# Substitution by substitution: a minibinder against a Micromonospora protein

How does a small protein cover a surface where aromatic rings and aliphatic side chains lie among an acidic group and exposed backbone? Nonpolar atoms favor burial, while polar ones need partners once water is pushed aside. That was the problem posed by this site on a peptidoglycan binding-like domain-containing protein from Micromonospora. All structures and binding effects here were computed, not measured.

Target sequence: MRFGIALALSASMLFAGTPAVASPISVNALSTCNNWRSYNGADVPSYGTNVSCVLRRGNTGKGVFQLQVTMNVCYDYVLAIQGVYPLTADSQFGPSTEKAFRAVQRAVGVTDDGVYGPTTREAMLHQGSNGTGCKWV

Starting binder: MDKKEEIEEFYEEIVEALSKRKGGLTPEQEELLEEIYEEAYNDPDYTLKEFSNYLSNRMYLDEDGDVKPRKKR

Predicted complex (target, then binder):
Amino acid sequence: MRFGIALALSASMLFAGTPAVASPISVNALSTCNNWRSYNGADVPSYGTNVSCVLRRGNTGKGVFQLQVTMNVCYDYVLAIQGVYPLTADSQFGPSTEKAFRAVQRAVGVTDDGVYGPTTREAMLHQGSNGTGCKWV
Amino acid sequence: MDKKEEIEEFYEEIVEALSKRKGGLTPEQEELLEEIYEEAYNDPDYTLKEFSNYLSNRMYLDEDGDVKPRKKR
Repeated sequence: MRFGIALALSASMLFAGTPAVASPISVNALSTCNNWRSYNGADVPSYGTNVSCVLRRGNTGKGVFQLQVTMNVCYDYVLAIQGVYPLTADSQFGPSTEKAFRAVQRAVGVTDDGVYGPTTREAMLHQGSNGTGCKWV
Repeated sequence: MDKKEEIEEFYEEIVEALSKRKGGLTPEQEELLEEIYEEAYNDPDYTLKEFSNYLSNRMYLDEDGDVKPRKKR
């Protein structure tokens, strides 16, 4: 019944003294997406030309707008389940945008922490440039 | 939870939510959703992520909230 002991022991015993590799908080070091760009055939939130950026509750601007559009286009059914479809693409990461985004995170099998970053970017589809459906980036 | 159980639960949630929207589901829309689900069910490698992303590329909701097919790409 106490296989939970293995959780602590396996982590410590297998690589004791291996720090920092688990520094998954790279999103805290990334700039806020302030724009969007075409990237791998899709319109993707960006900081300048860099798609490695973050969006979260309280952010505003063109990056938020593009995330909102992408969710409406590619995850309309997810938003409908949550009662937030269509999402107002107002460039403001407010409560409805957070609710929608967390639901998208769950649908694509990532932690629903409400933070758009590289991990979620790679897990979700984005609106295709030139109206070509939804694409991986 | 088993991958297929997770996909099944999500699929049932989708069908329920869409059935309650204005217009409901037509037989053609039900057939589309069933086709998408069966493809995931018959592929042992499908995850929830892959099912969700496949669904996103096979259908959309129009202005009236009606399920429409997408062109395959």

In the starting model, the binder's first helix lay against target Y77, I81 and A107. Its third helix reached from target C74 and Y77 across to W136, and a strand met target D76. This design served as the first lead, and every substitution was made in the binder.

## N53W+L55S

Both substitutions fell in the third helix. N53 had hydrogen-bonded to target Y75 and the A123 backbone while resting on L125 and W136, and L55 had leaned on target Y77. The variant was predicted to bind more weakly than the current lead. It had no reliable docked position. Crowding by tryptophan or the loss of leucine's nonpolar contact could each be responsible.

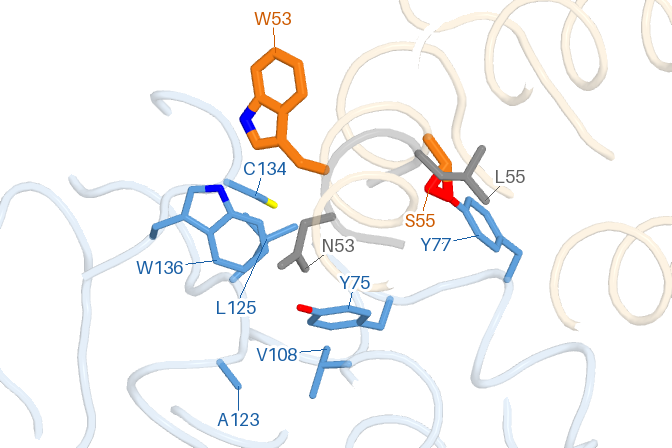
N53W+L55S near target Y75, Y77 and W136, with old side chains gray, new ones orange and target residues blue. These views use one predicted model apiece and draw its polar contacts as dashes; the text goes by what most predictions agree on, which may be fewer bonds.

## S56Y

Binder S56, in the same helix, had hydrogen-bonded to target Y77 and the C74 backbone. With S56Y in the sequence, modelled affinity was lower. The complex was poorly defined, perhaps because a ring could not fit where serine approached the target's main chain.

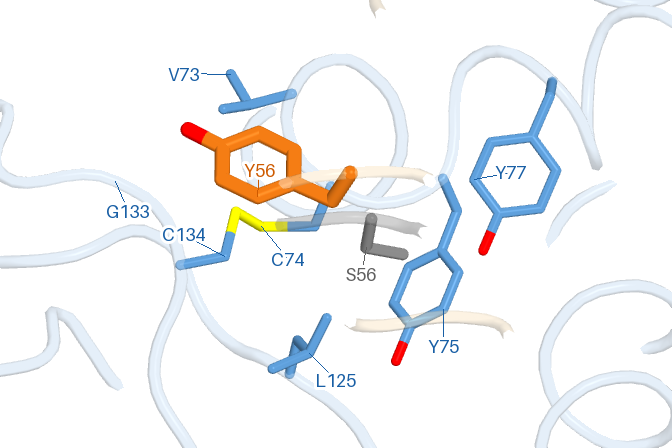
S56Y beside target C74, Y75 and Y77.

## K72E

K72E reversed a charge in the binder's tail, where lysine had made no lasting target contact. The computed result was a regression from the current lead. No dependable binding arrangement emerged, and the contacts did not explain why.

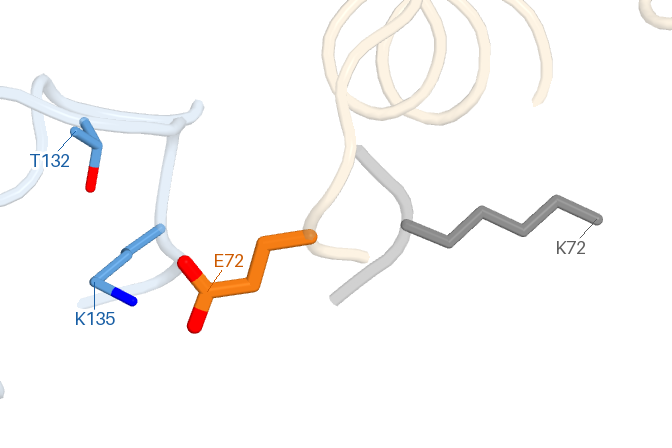
K72E with target T132 and K135.

## S56I

S56I put a branched hydrocarbon in place of the serine that bonded to target C74 and Y77. This variant was expected to show weaker binding than the current lead. Its placement was uncertain. As with tyrosine, added bulk or the loss of serine's hydroxyl may have mattered.

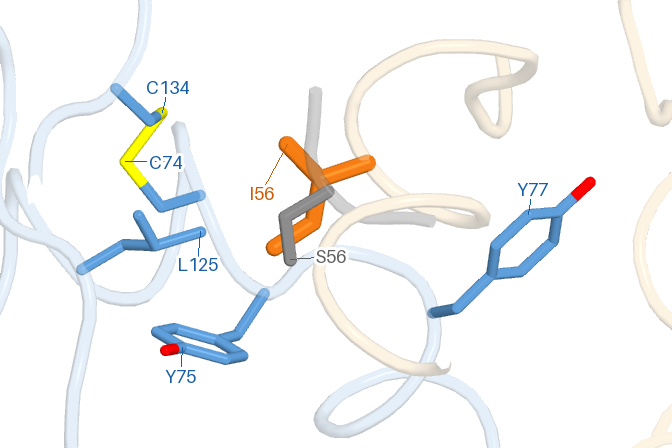
S56I near target C74, Y77 and L125.

## N53V+N57F

This pair made the third helix more hydrophobic. N53 had bonded to target Y75 and A123, while N57 had only grazed target L125 and C134. Once both substitutions were in, predicted affinity fell. The binder could not be placed with confidence. Either valine's branching, which helices tend to dislike, or phenylalanine's bulk might have interfered.

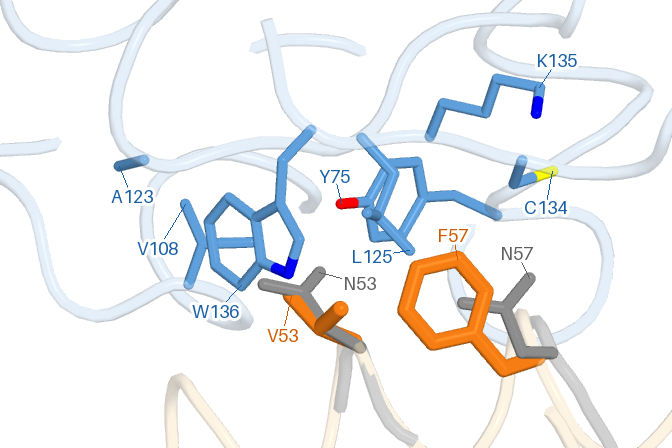
N53V+N57F laid onto the earlier design's pose, near target L125, C134 and W136.

## K49A

K49A trimmed a third-helix lysine that had lain against target V108, A123 and W136. In the prediction, it was a step back from the current lead. No clear docking remained, and alanine was probably too short to replace lysine's long hydrocarbon stem.

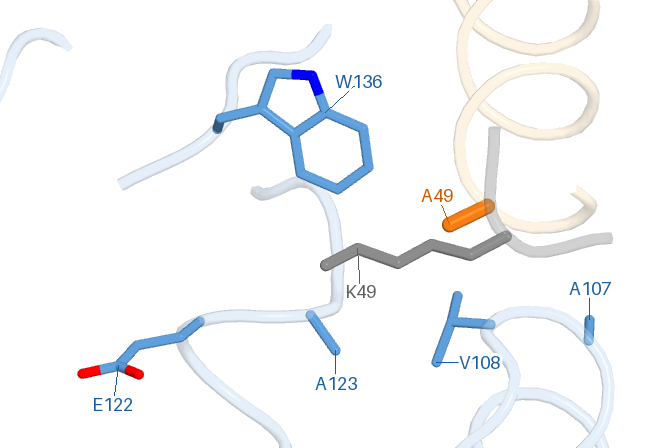
K49A facing target V108, A123 and W136.

## Y60H

Y60, on the binder's strand, had just brushed target D76. The Y60H variant was modelled as a weaker binder than the current lead. Its position on the target was unresolved, an effect that so faint a contact could not readily explain.

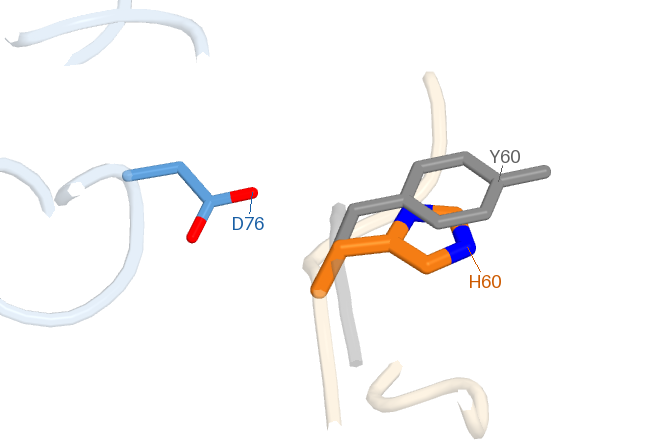
Y60H beside target D76.

## K49Y

K49Y offered an aromatic ring to the patch that lysine had covered, target V108, A123 and W136. With tyrosine there, computed affinity dropped. The model gave no trustworthy complex, suggesting that size could not stand in for lysine's flexibility or charge.

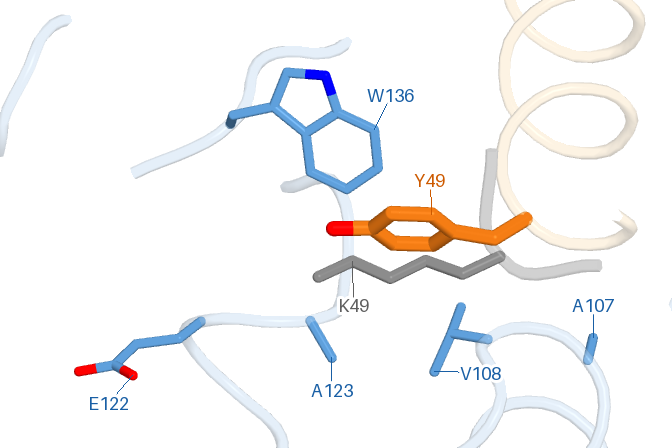
K49Y near target V108, E122 and W136.

## N53A

N53A removed the amide that had hydrogen-bonded to target Y75 and the A123 backbone. It was a predicted improvement and became the current lead.

Alanine still touched target L125 and W136, and binder M59 gained contact with target Y77. Binder S52 stopped packing against target A107, and hydrogen bonds from binder S56 to target Y77 and from binder R70 to the target V73 backbone disappeared. Alanine's small size and preference for helices may have outweighed those losses. Tryptophan and valine had fared differently here, though neither was tried alone.

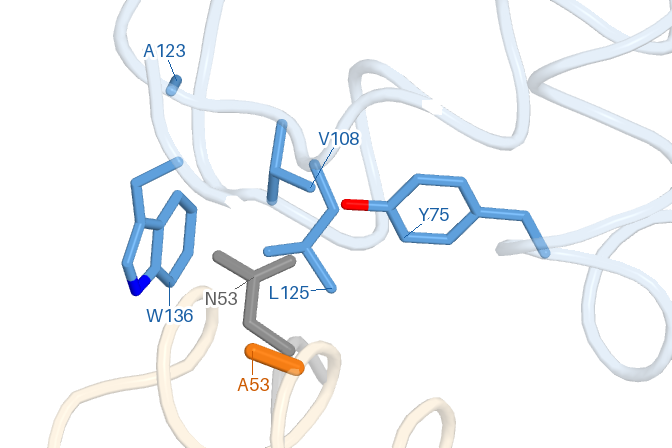
N53A among target Y75, L125 and W136.

## K49Y with A53 in place

K49Y was repeated in the new background, again replacing the lysine that lay across target V108, A123 and W136. The variant was predicted to bind far more weakly than the current lead. Docking was again unreliable, so the ring seemed a poor match whichever residue occupied binder position 53.

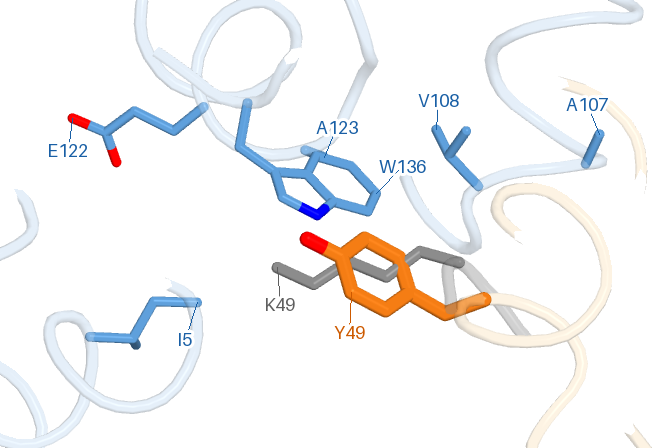
K49Y with target V108, A123 and W136.

## R21L

R21, in a binder loop, had made only glancing contact with target A80. Once R21L was in the sequence, expected affinity was essentially unchanged, and arginine was kept. Leucine also just skimmed A80, probably burying too little to matter, although the bond from binder S56 to target Y77 returned.

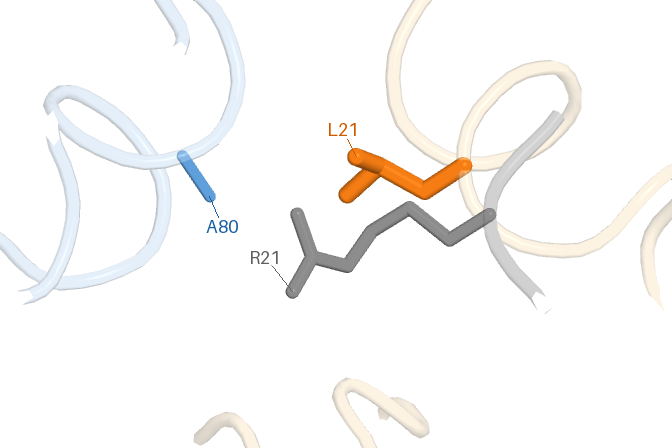
R21L beside target A80.

## L61W

L61W enlarged a strand residue that had nestled against target D76 and Y85 and made a backbone hydrogen bond to D76. The computed outcome was a large regression from the current lead. No convincing complex formed, possibly because the indole was too big for that space.

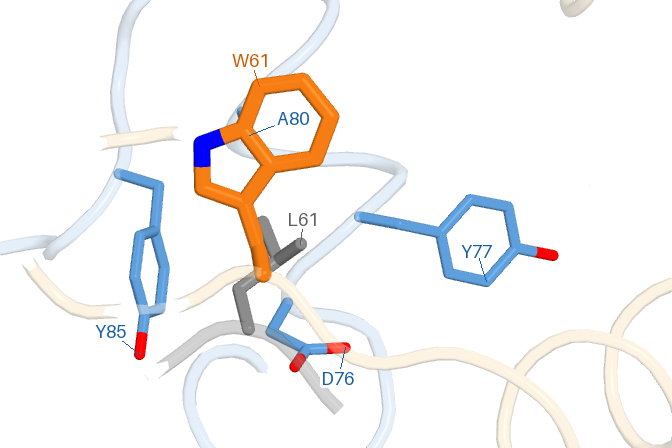
L61W near target D76, Y77 and Y85.

## L18F

L18, in the binder's first helix, had made no consistent contact with the target. The L18F variant was predicted to bind more strongly than the current lead, and it was carried forward with N53A. Phenylalanine reached target Y77 and I81, where its broad ring plausibly extended the hydrophobic interface.

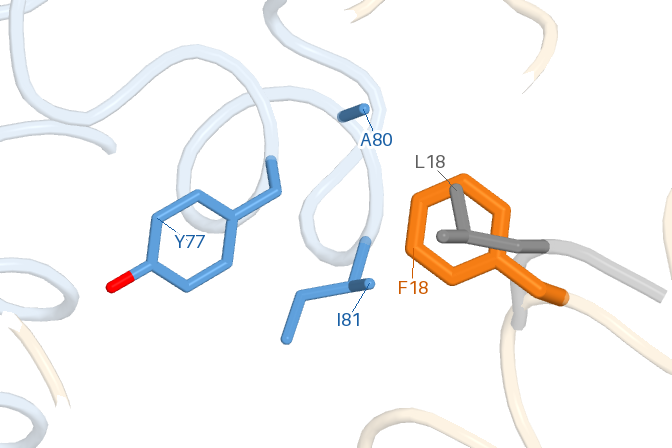
L18F with target Y77, A80 and I81.

## F18R+L61I

This variant replaced F18, which had rested on target Y77 and I81, and L61, which by now touched target D76, Y77 and Y85. With both changes, modelled affinity was much lower.

R18 merely grazed target A80, and binder I14 lost target Y77, though binder E13 gained a hydrogen bond to target Q82. I61 kept leucine's contacts and added target A80. Putting a charge beside a nonpolar patch looked the likelier cause, but neither substitution was isolated.

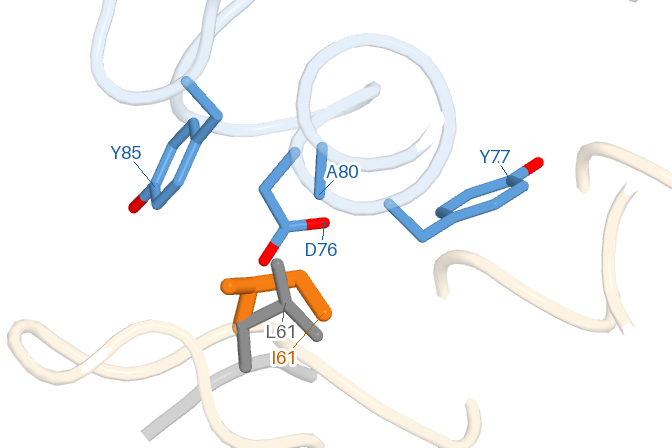
L61I among target D76, Y77, A80 and Y85.

## I14W+F18V

These substitutions redistributed bulk along the first helix, where I14 had touched target Y77 and F18 had covered target Y77 and I81. The prediction was a steep decline from the current lead. The binder had no well-defined placement. Tryptophan may have crowded the interface, valine may have fallen short of it, or both.

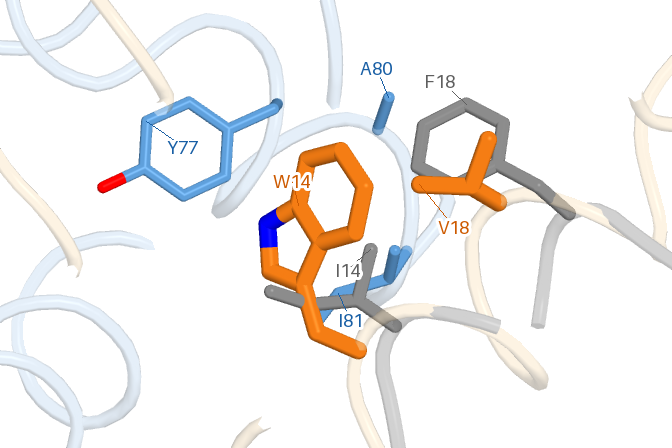
I14W+F18V laid onto the earlier design's pose, beside target Y77, A80 and I81.

## K49R+N57H

In the third helix, K49 had lain against target V108, A123 and W136, while N57 no longer had a persistent partner. The K49R+N57H variant was expected to bind more strongly, and it became the current lead.

Arginine preserved lysine's packing and added hydrogen bonds to the target backbone at E122 and A123. Binder E50 gained contact with target W136, and binder S52 again packed against target A107. H57 made no regular contact. Arginine's hydrogen-bond donors offered a plausible explanation, but the credit could not be divided between the two substitutions.

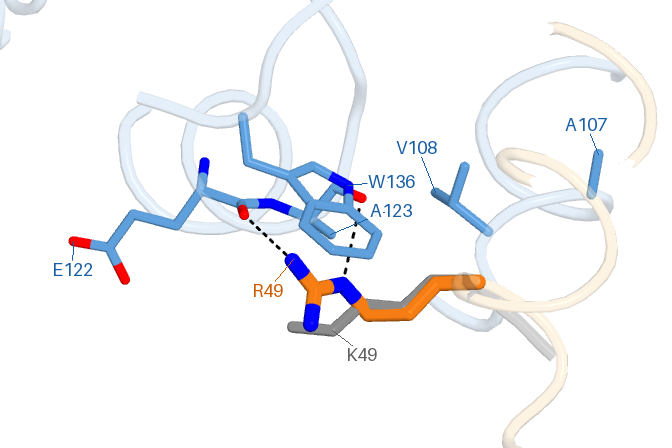
K49R near target V108, E122, A123 and W136.

## The resulting design and what the target favored

The best design carried L18F+K49R+N53A+N57H. It was predicted to bind far better than the start, with a confidently modelled interface.

Final binder: MDKKEEIEEFYEEIVEAFSKRKGGLTPEQEELLEEIYEEAYNDPDYTLREFSAYLSHRMYLDEDGDVKPRKKR

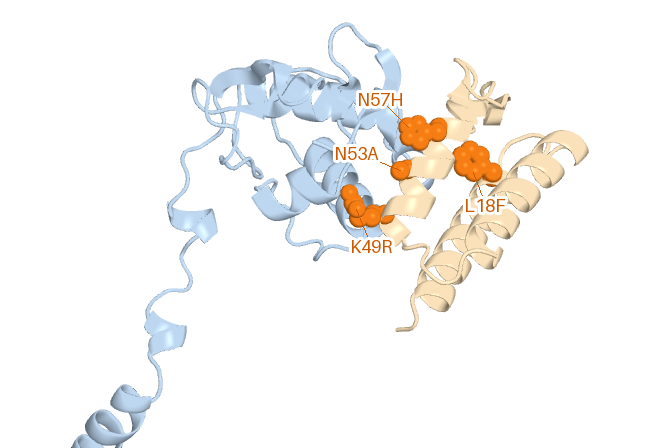
The final complex, with the target pale blue, the binder pale orange and side chains that differ from the start as orange spheres.

The predictions favored nonpolar cover for target Y77, A80 and I81, supplied by binder F10, I14, A17, F18, L55 and M59, with phenylalanine preferred to leucine at 18. Along the third helix, where binder L48 and S52 met target A107, they favored a long, positively charged side chain at 49, a small alanine at 53 and serine at 56. On the strand, leucine at 61 suited the space by target D76 and Y85.

The choices to avoid were alanine or tyrosine at binder position 49, bulky residues at 56 and tryptophan at 61, along with Y60H and K72E for reasons that stayed unclear. Both variants that gave up F18 also fared much worse in the predictions, though each carried a second substitution.